The binder covered a stretch of strands and loops on the PqqA binding protein from Alphaproteobacteria, along with a neighbouring helical patch. It was an 89-residue minibinder that met this surface with its N-terminal loop and first two helices.

Target sequence: MTDILKINESIVPKFPKHVRFRFNKPRKEWVILAPERLVKMDPIAVEILQLVDGERTVKNIASELSEKFNAPLETILADVIEMLQDLSDKGFIEENG

Starting binder: QKRLKKFEFKELFPKEDAKLIRKLFKEYYGIDNEEVYYYFILAVYQKLLERKEEKGEDYLSFNESELEEVVKEVFKNNGLSILFYLLLQ

Computed backbone of the complex, before any changes:
């Protein structure tokens, strides 16, 4: 039995202790830093990750983005879940208990 | 109206290159500090891009010898300044 995290609207995502989400000033781009990885984020992923604070639920994040971009909540929520699931599978996102 | 779609994440280093950079970082600094390391690897990335632009290449592809050369140069040029910056945090 494995305890693989399944991203859903109710969880509170956060960055693991050894993972950083940083603005790289010389390149003017956002990156995720991990012990053996440096990953460039596209602008849309940045919008989501800037709301990852260990306090907002996935639904809260999606609701804020839906209002900001005047887009359907259901569509935004699906995209947020998909992106956070991918990052969680890569070890860049975890649940805040 | 903006749609959120499939996302593109770009690994800026092959995993083996990132491992080599981390190994050399520990050898050069003699410490294992994540924040120093993270600033160091960003400086390495910047230097590699500068060399790529000088060569006119569109693709980040470096052999191990080239990568070691860049890492050594970054340490020589930035090693103390990175530590100094972090000590002021």
């Amino acid at each position: 039995m494995t305890d693989i995290l399944k991203i859903n609207e109710s969880i509170v995502p956060k960055f693991p202790k050894h993972v950083r989400f940083r603005f790289n000033k010389p390149r003017k781009e956002w990156v995720i830093l991990a012990p053996e990885r440096l990953v460039k984020m596209d602008p849309i992923a940045v919008e989501i990750l800037q709301l990852v604070d260990g306090e907002r639920t996935v639904k809260n994040i999606a609701s804020e983005l839906s209002e900001k971009f005047n887009a359907p909540l259901e569509t935004i929520l699906a995209d947020v879940i998909e992106m956070l699931q991918d990052l969680s599978d890569k070890g860049f996102i975890e649940e805040n208990g | 109206q903006k749609r959120l779609k499939k996302f593109e994440f770009k690994e800026l280093f092959p995993k083996e290159d990132a491992k080599l950079i981390r190994k050399l970082f520990k050898e050069y600094y003699g410490i294992d500090n994540e924040e120093v390391y993270y600033y160091f690897i960003l400086a390495v990335y910047q230097k590699l891009l500068e060399r790529k632009e000088e060569k006119g290449e569109d693709y980040l592809s470096f052999n191990e010898s080239e990568l070691e050369e860049v890492v050594k140069e970054v340490f020589k040029n930035n090693g103390l300044s990175i530590l100094f910056y972090l000590l002021l945090q």

All structures and outcomes here were computed predictions, and none was confirmed by experiment.

## Design 1: E8G

The predicted outcome of E8G was a more stable complex, and it was carried forward. In the binder's loop, E8 had used only its backbone to hydrogen-bond to target D42. Glycine kept that bond and added a backbone-to-backbone one, although binder F7 lost its packing against target I44 and I48. Greater flexibility, or removal of a negative charge beside an aspartate, may have helped.

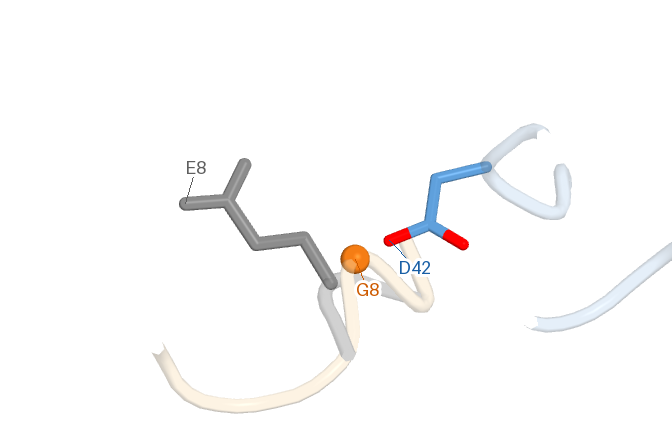
E8G beside target D42, with the old residue in gray, the new in orange and the target in blue. Here and below, any dashes link polar atoms that lie close in one sampled model; the text follows the consensus of the predictions, so the two can differ.

## Design 2: Q46N

Q46N amounted to an upgrade in predicted binding and was retained. On helix 2, glutamine had only grazed target P26 and R27. The shorter asparagine hydrogen-bonded to target N24 and rested against P26. This better-placed amide apparently outweighed losses elsewhere, including the new backbone bond at binder G8.

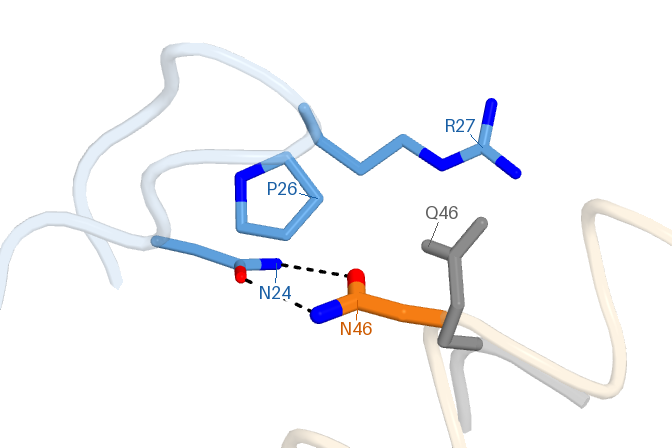
Q46N with target N24, P26 and R27.

## Design 3: K5D+K10T+I41M

The K5D+K10T+I41M variant was dropped, with far worse predicted binding and no reliable placement on the target. Binder K5 had lain near target D79, K10 had paired backbones with target K40, and I41 had brushed target L33. An aspartate near D79 could have been repelled, but no substitution was tested alone.

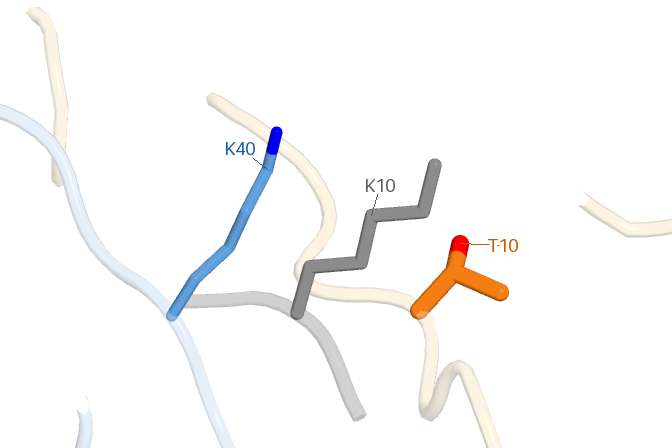
K10T near target K40, with the variant overlaid on the earlier pose.

## Design 4: L49M

Following L49M, the binder was predicted to bind about as strongly as before, and the change was not kept. Both hydrophobic side chains lay against target R27 from helix 2. Binder Y45 gained contacts with target R27 and E29, without evident benefit.

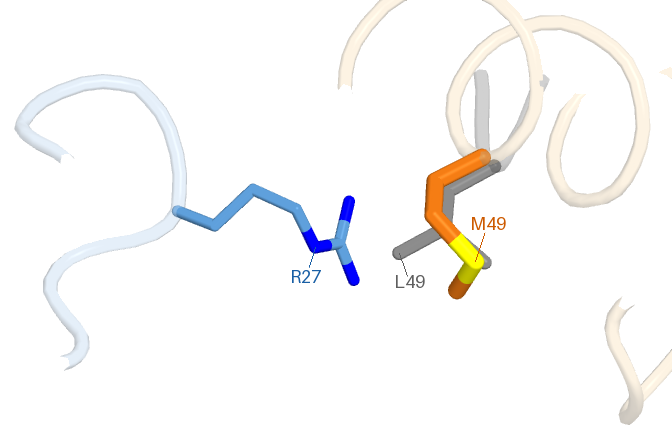
L49M beside target R27.

## Design 5: F9N+K47R+L49M

Judged against the best design so far, F9N+K47R+L49M improved predicted binding, and all three were carried forward. Binder F9 had nestled among target V39, M41, A45, M83 and L87. Asparagine kept the M41 contact and traded the rest for hydrogen bonds with target D42. Binder position 47 had no consistent contact before or after, and M49 stayed against target R27. Since L49M alone had been neutral, polar anchoring of the loop was a plausible explanation, though F9N was never isolated.

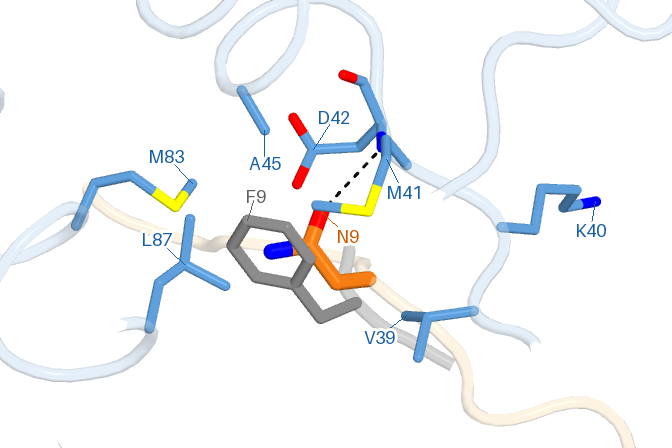
F9N with target V39, K40, M41, D42, A45, M83 and L87.

## Design 6: F7N+Y39M+L48A

F7N+Y39M+L48A read as neutral for predicted binding and was set aside. Binder position 7 gave up packing against target I44, D79, E82 and M83, position 39 let go of target R22, and position 48 remained out of steady contact. Binder L4 settled against target I44 and D79, perhaps compensating.

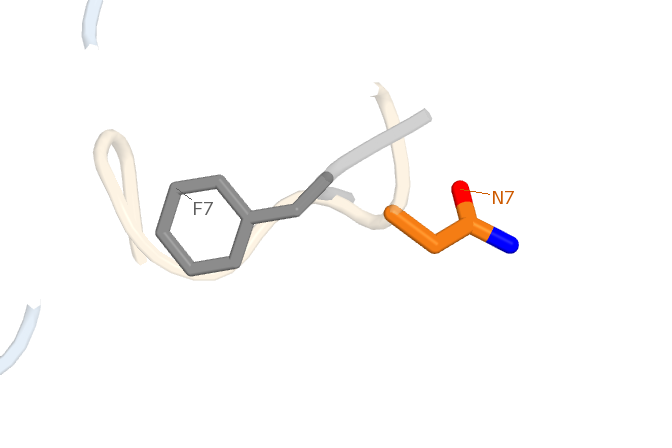
F7N, with the old binder overlaid on the new pose and no target residue near enough to draw.

## Design 7: Y37F

The Y37F variant brought no real gain or loss in predicted binding and was not adopted. Either ring on helix 2 only skimmed target E36, suggesting that the hydroxyl contributed little in this background.

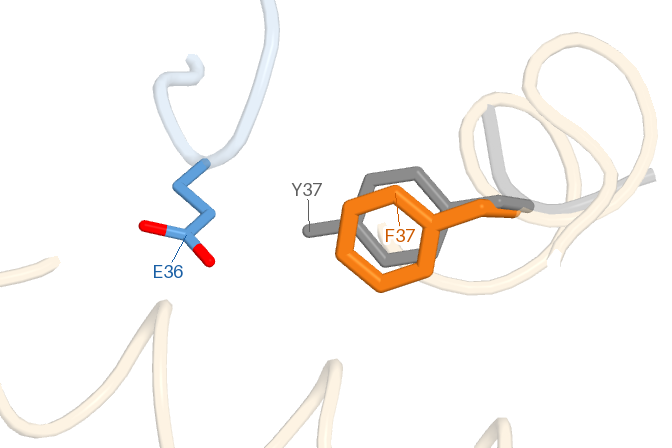
Y37F near target E36.

## Design 8: Y38D

Following Y38D, the binder was predicted to bind far more weakly. The helix 2 tyrosine had hydrogen-bonded to the backbone of target H18 and lain against R20, L33 and A34. Aspartate formed salt bridges with target R20 and R22 but lost H18 and A34, and binder E34 also lost its hold on H18. The new charge pairs apparently could not replace a ring that both covered nonpolar surface and reached a backbone partner.

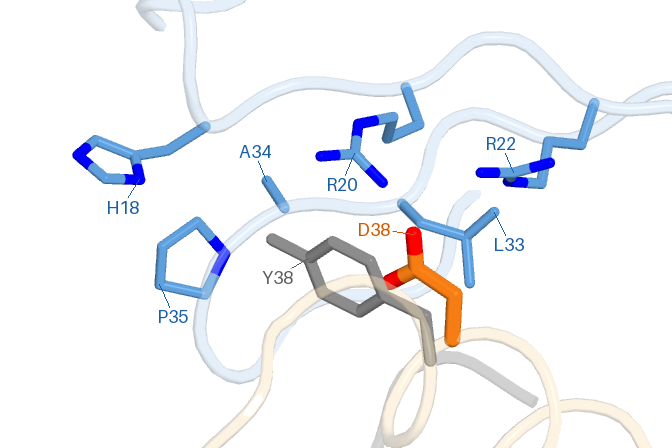
Y38D with target H18, R20, R22, L33, A34 and P35.

## Design 9: F13V

Compared with the best design so far, F13V diminished predicted binding. The loop phenylalanine had pressed against target L38, which valine scarcely reached. Hydrophobic character without sufficient length seemed inadequate here.

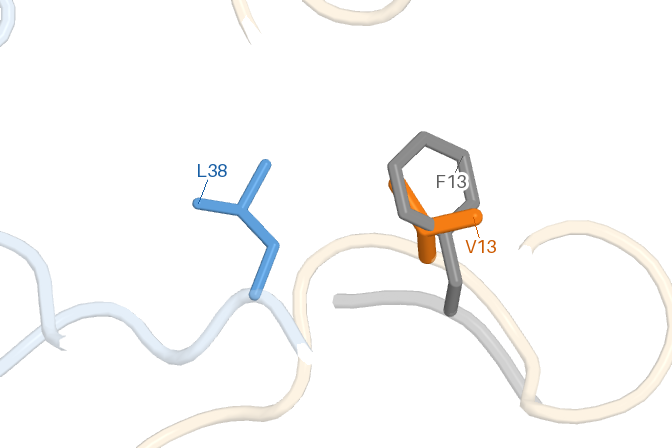
F13V beside target L38.

## Design 10: K19R+Y38K+Y39L

The modelled outcome of K19R+Y38K+Y39L was a greatly destabilized complex, too uncertain for its contacts to be read. Binder K19 had hardly touched target E36, Y39 had leaned on target R22, and Y38 had occupied the site by target H18, R20 and L33. Losing that ring again fitted the Y38D result, and lysine might have been repelled by R20, but the three effects could not be separated.

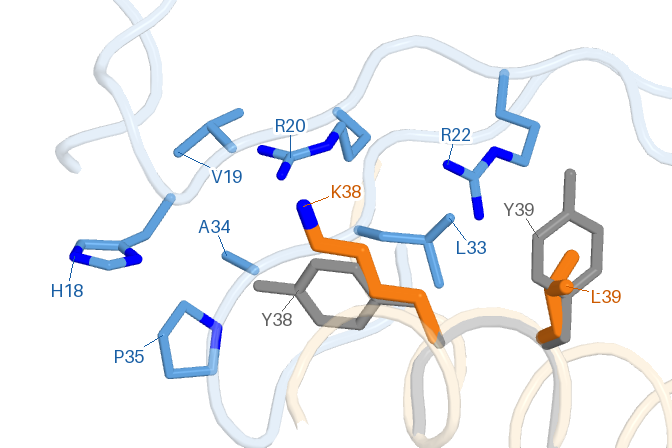
Y38K and Y39L overlaid on the earlier pose, near target residues including H18, R20, R22 and L33.

## Design 11: F7N

F7N alone counted as a neutral substitution for predicted binding, so phenylalanine stayed. Asparagine lost the ring's contacts on the target's helical patch and only grazed target D42. Binder L4 again gained packing, now against target I44, F69 and I76, which suggested that the loop had another way to cover this region.

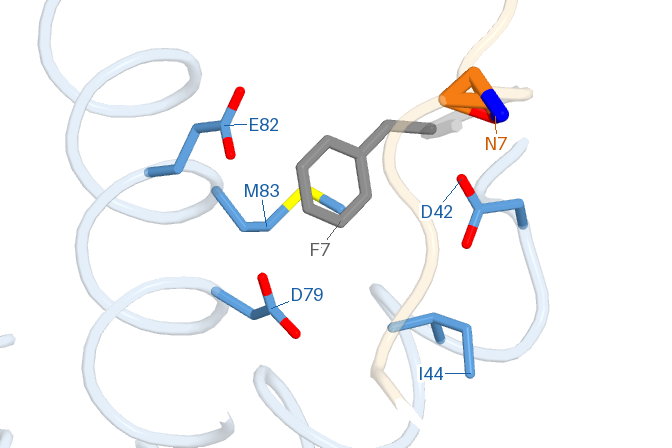
F7N with target D42, I44, D79, E82 and M83.

## Design 12: L80D

The L80D variant came out about even in predicted binding and was not kept. Neither residue at this helix 3 position made lasting contact with the target, which probably explained the tolerance for a new charge.

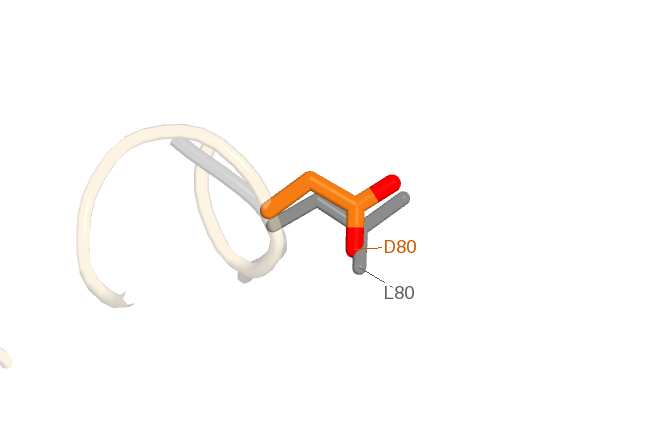
L80D, with no target residue close enough to show.

## Design 13: A18E

Following A18E, predicted binding was far weaker, and no dependable bound arrangement emerged. The small helix 1 alanine had sat against target E36. Glutamate probably brought both crowding and charge repulsion to that close approach.

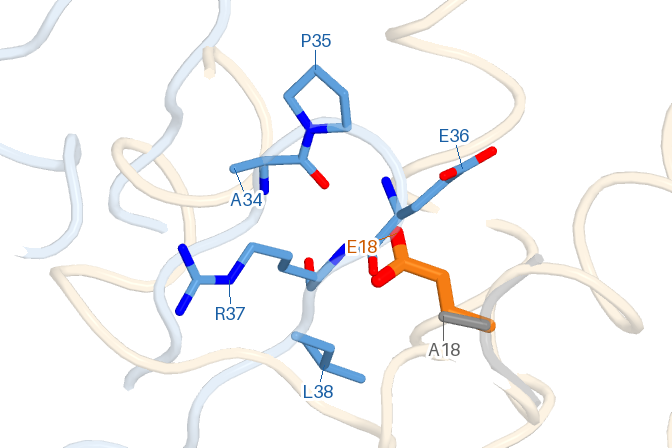
A18E overlaid on the earlier pose, beside target A34, P35, E36, R37 and L38.

## Design 14: K6P+F7N+E35Y

Against the best design so far, K6P+F7N+E35Y reduced predicted binding. On helix 2, E35 had formed salt bridges with target R20 and R22, whereas tyrosine offered a hydrogen bond and packing to R20 only. Binder position 6 still just brushed target D42, and position 7 lost its packing. Because F7N alone had been neutral, the lost salt bridges or a proline-constrained loop were likelier causes.

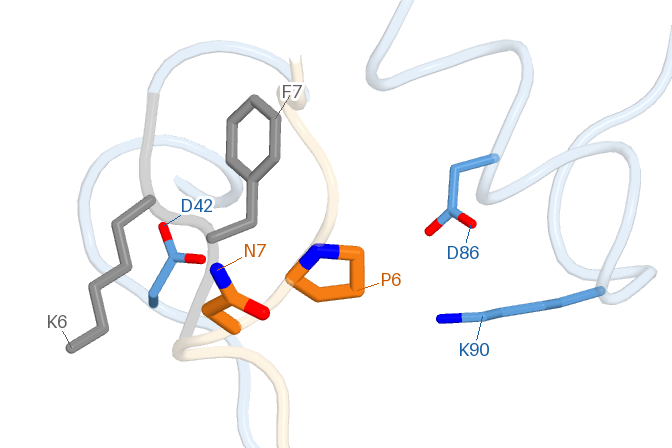
F7N and K6P with target D42, D86 and K90, the old binder overlaid on the new pose.

## Design 15: F7L+Y38D+Y45L

The computed outcome of F7L+Y38D+Y45L was a much less stable complex with no trustworthy geometry. Three aromatic contacts were replaced, including binder Y45, which had lain against target R27 and L38 and hydrogen-bonded to E29. Y38D had been very costly alone and might have accounted for much of the loss, leaving the other contributions unknown.

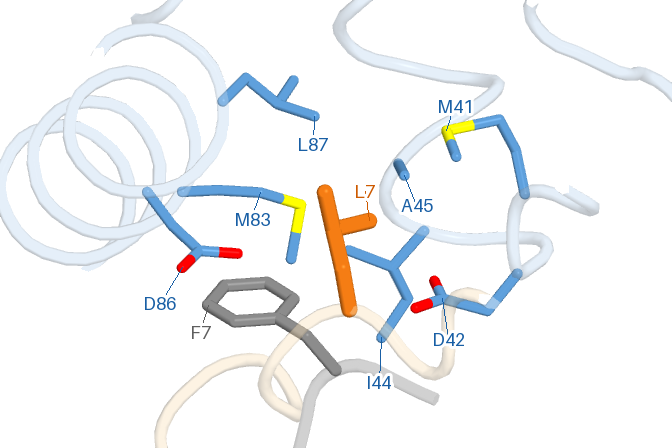
F7L with target M41, D42, I44, A45, M83, D86 and L87.

## Design 16: R3E

R3E amounted to a large downgrade in predicted binding, and the binder could no longer be placed with confidence. Near the start of the loop, R3 had formed a salt bridge with target D79. Reversing the charge probably turned that attraction into repulsion.

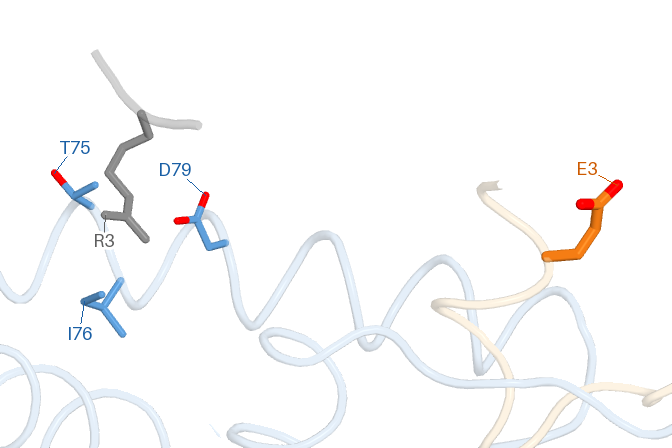
R3E overlaid on the earlier pose, near target T75, I76 and D79.

## What the target favored

The best design overall was design 5, carrying E8G+F9N+Q46N+K47R+L49M. Its interface was confidently modelled, and its predicted binding was far better than that of the starting binder.

Final binder: QKRLKKFGNKELFPKEDAKLIRKLFKEYYGIDNEEVYYYFILAVYNRLMERKEEKGEDYLSFNESELEEVVKEVFKNNGLSILFYLLLQ

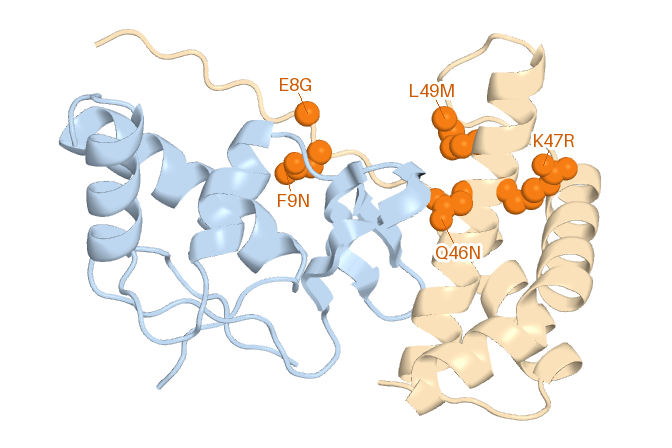
The final complex, with the target in pale blue, the binder in pale orange and side chains changed from the start as orange spheres.

Along the binder's loop, the predictions favored backbone pairing from K10 and L12 to target K40 and L38, glycine at position 8, a large hydrophobic residue at 13 and a positive charge at 3 facing target D79. Asparagine at 9 bonded to target D42, though its benefit was seen only in combination. On helix 1, they favored a small, uncharged residue at 18.

On helix 2, they favored tyrosine at 38 for the site around target H18 and L33, and a short amide at 46 for target N24. Glutamate at 35, facing the target's arginines, and tyrosine at 45 had support only from combined substitutions. Binder positions 7, 37, 49 and 80 tolerated the single changes tried. The predictions argued against placing acids opposite target E36 or D79, shrinking binder F13, or giving up binder Y38, even in exchange for salt bridges.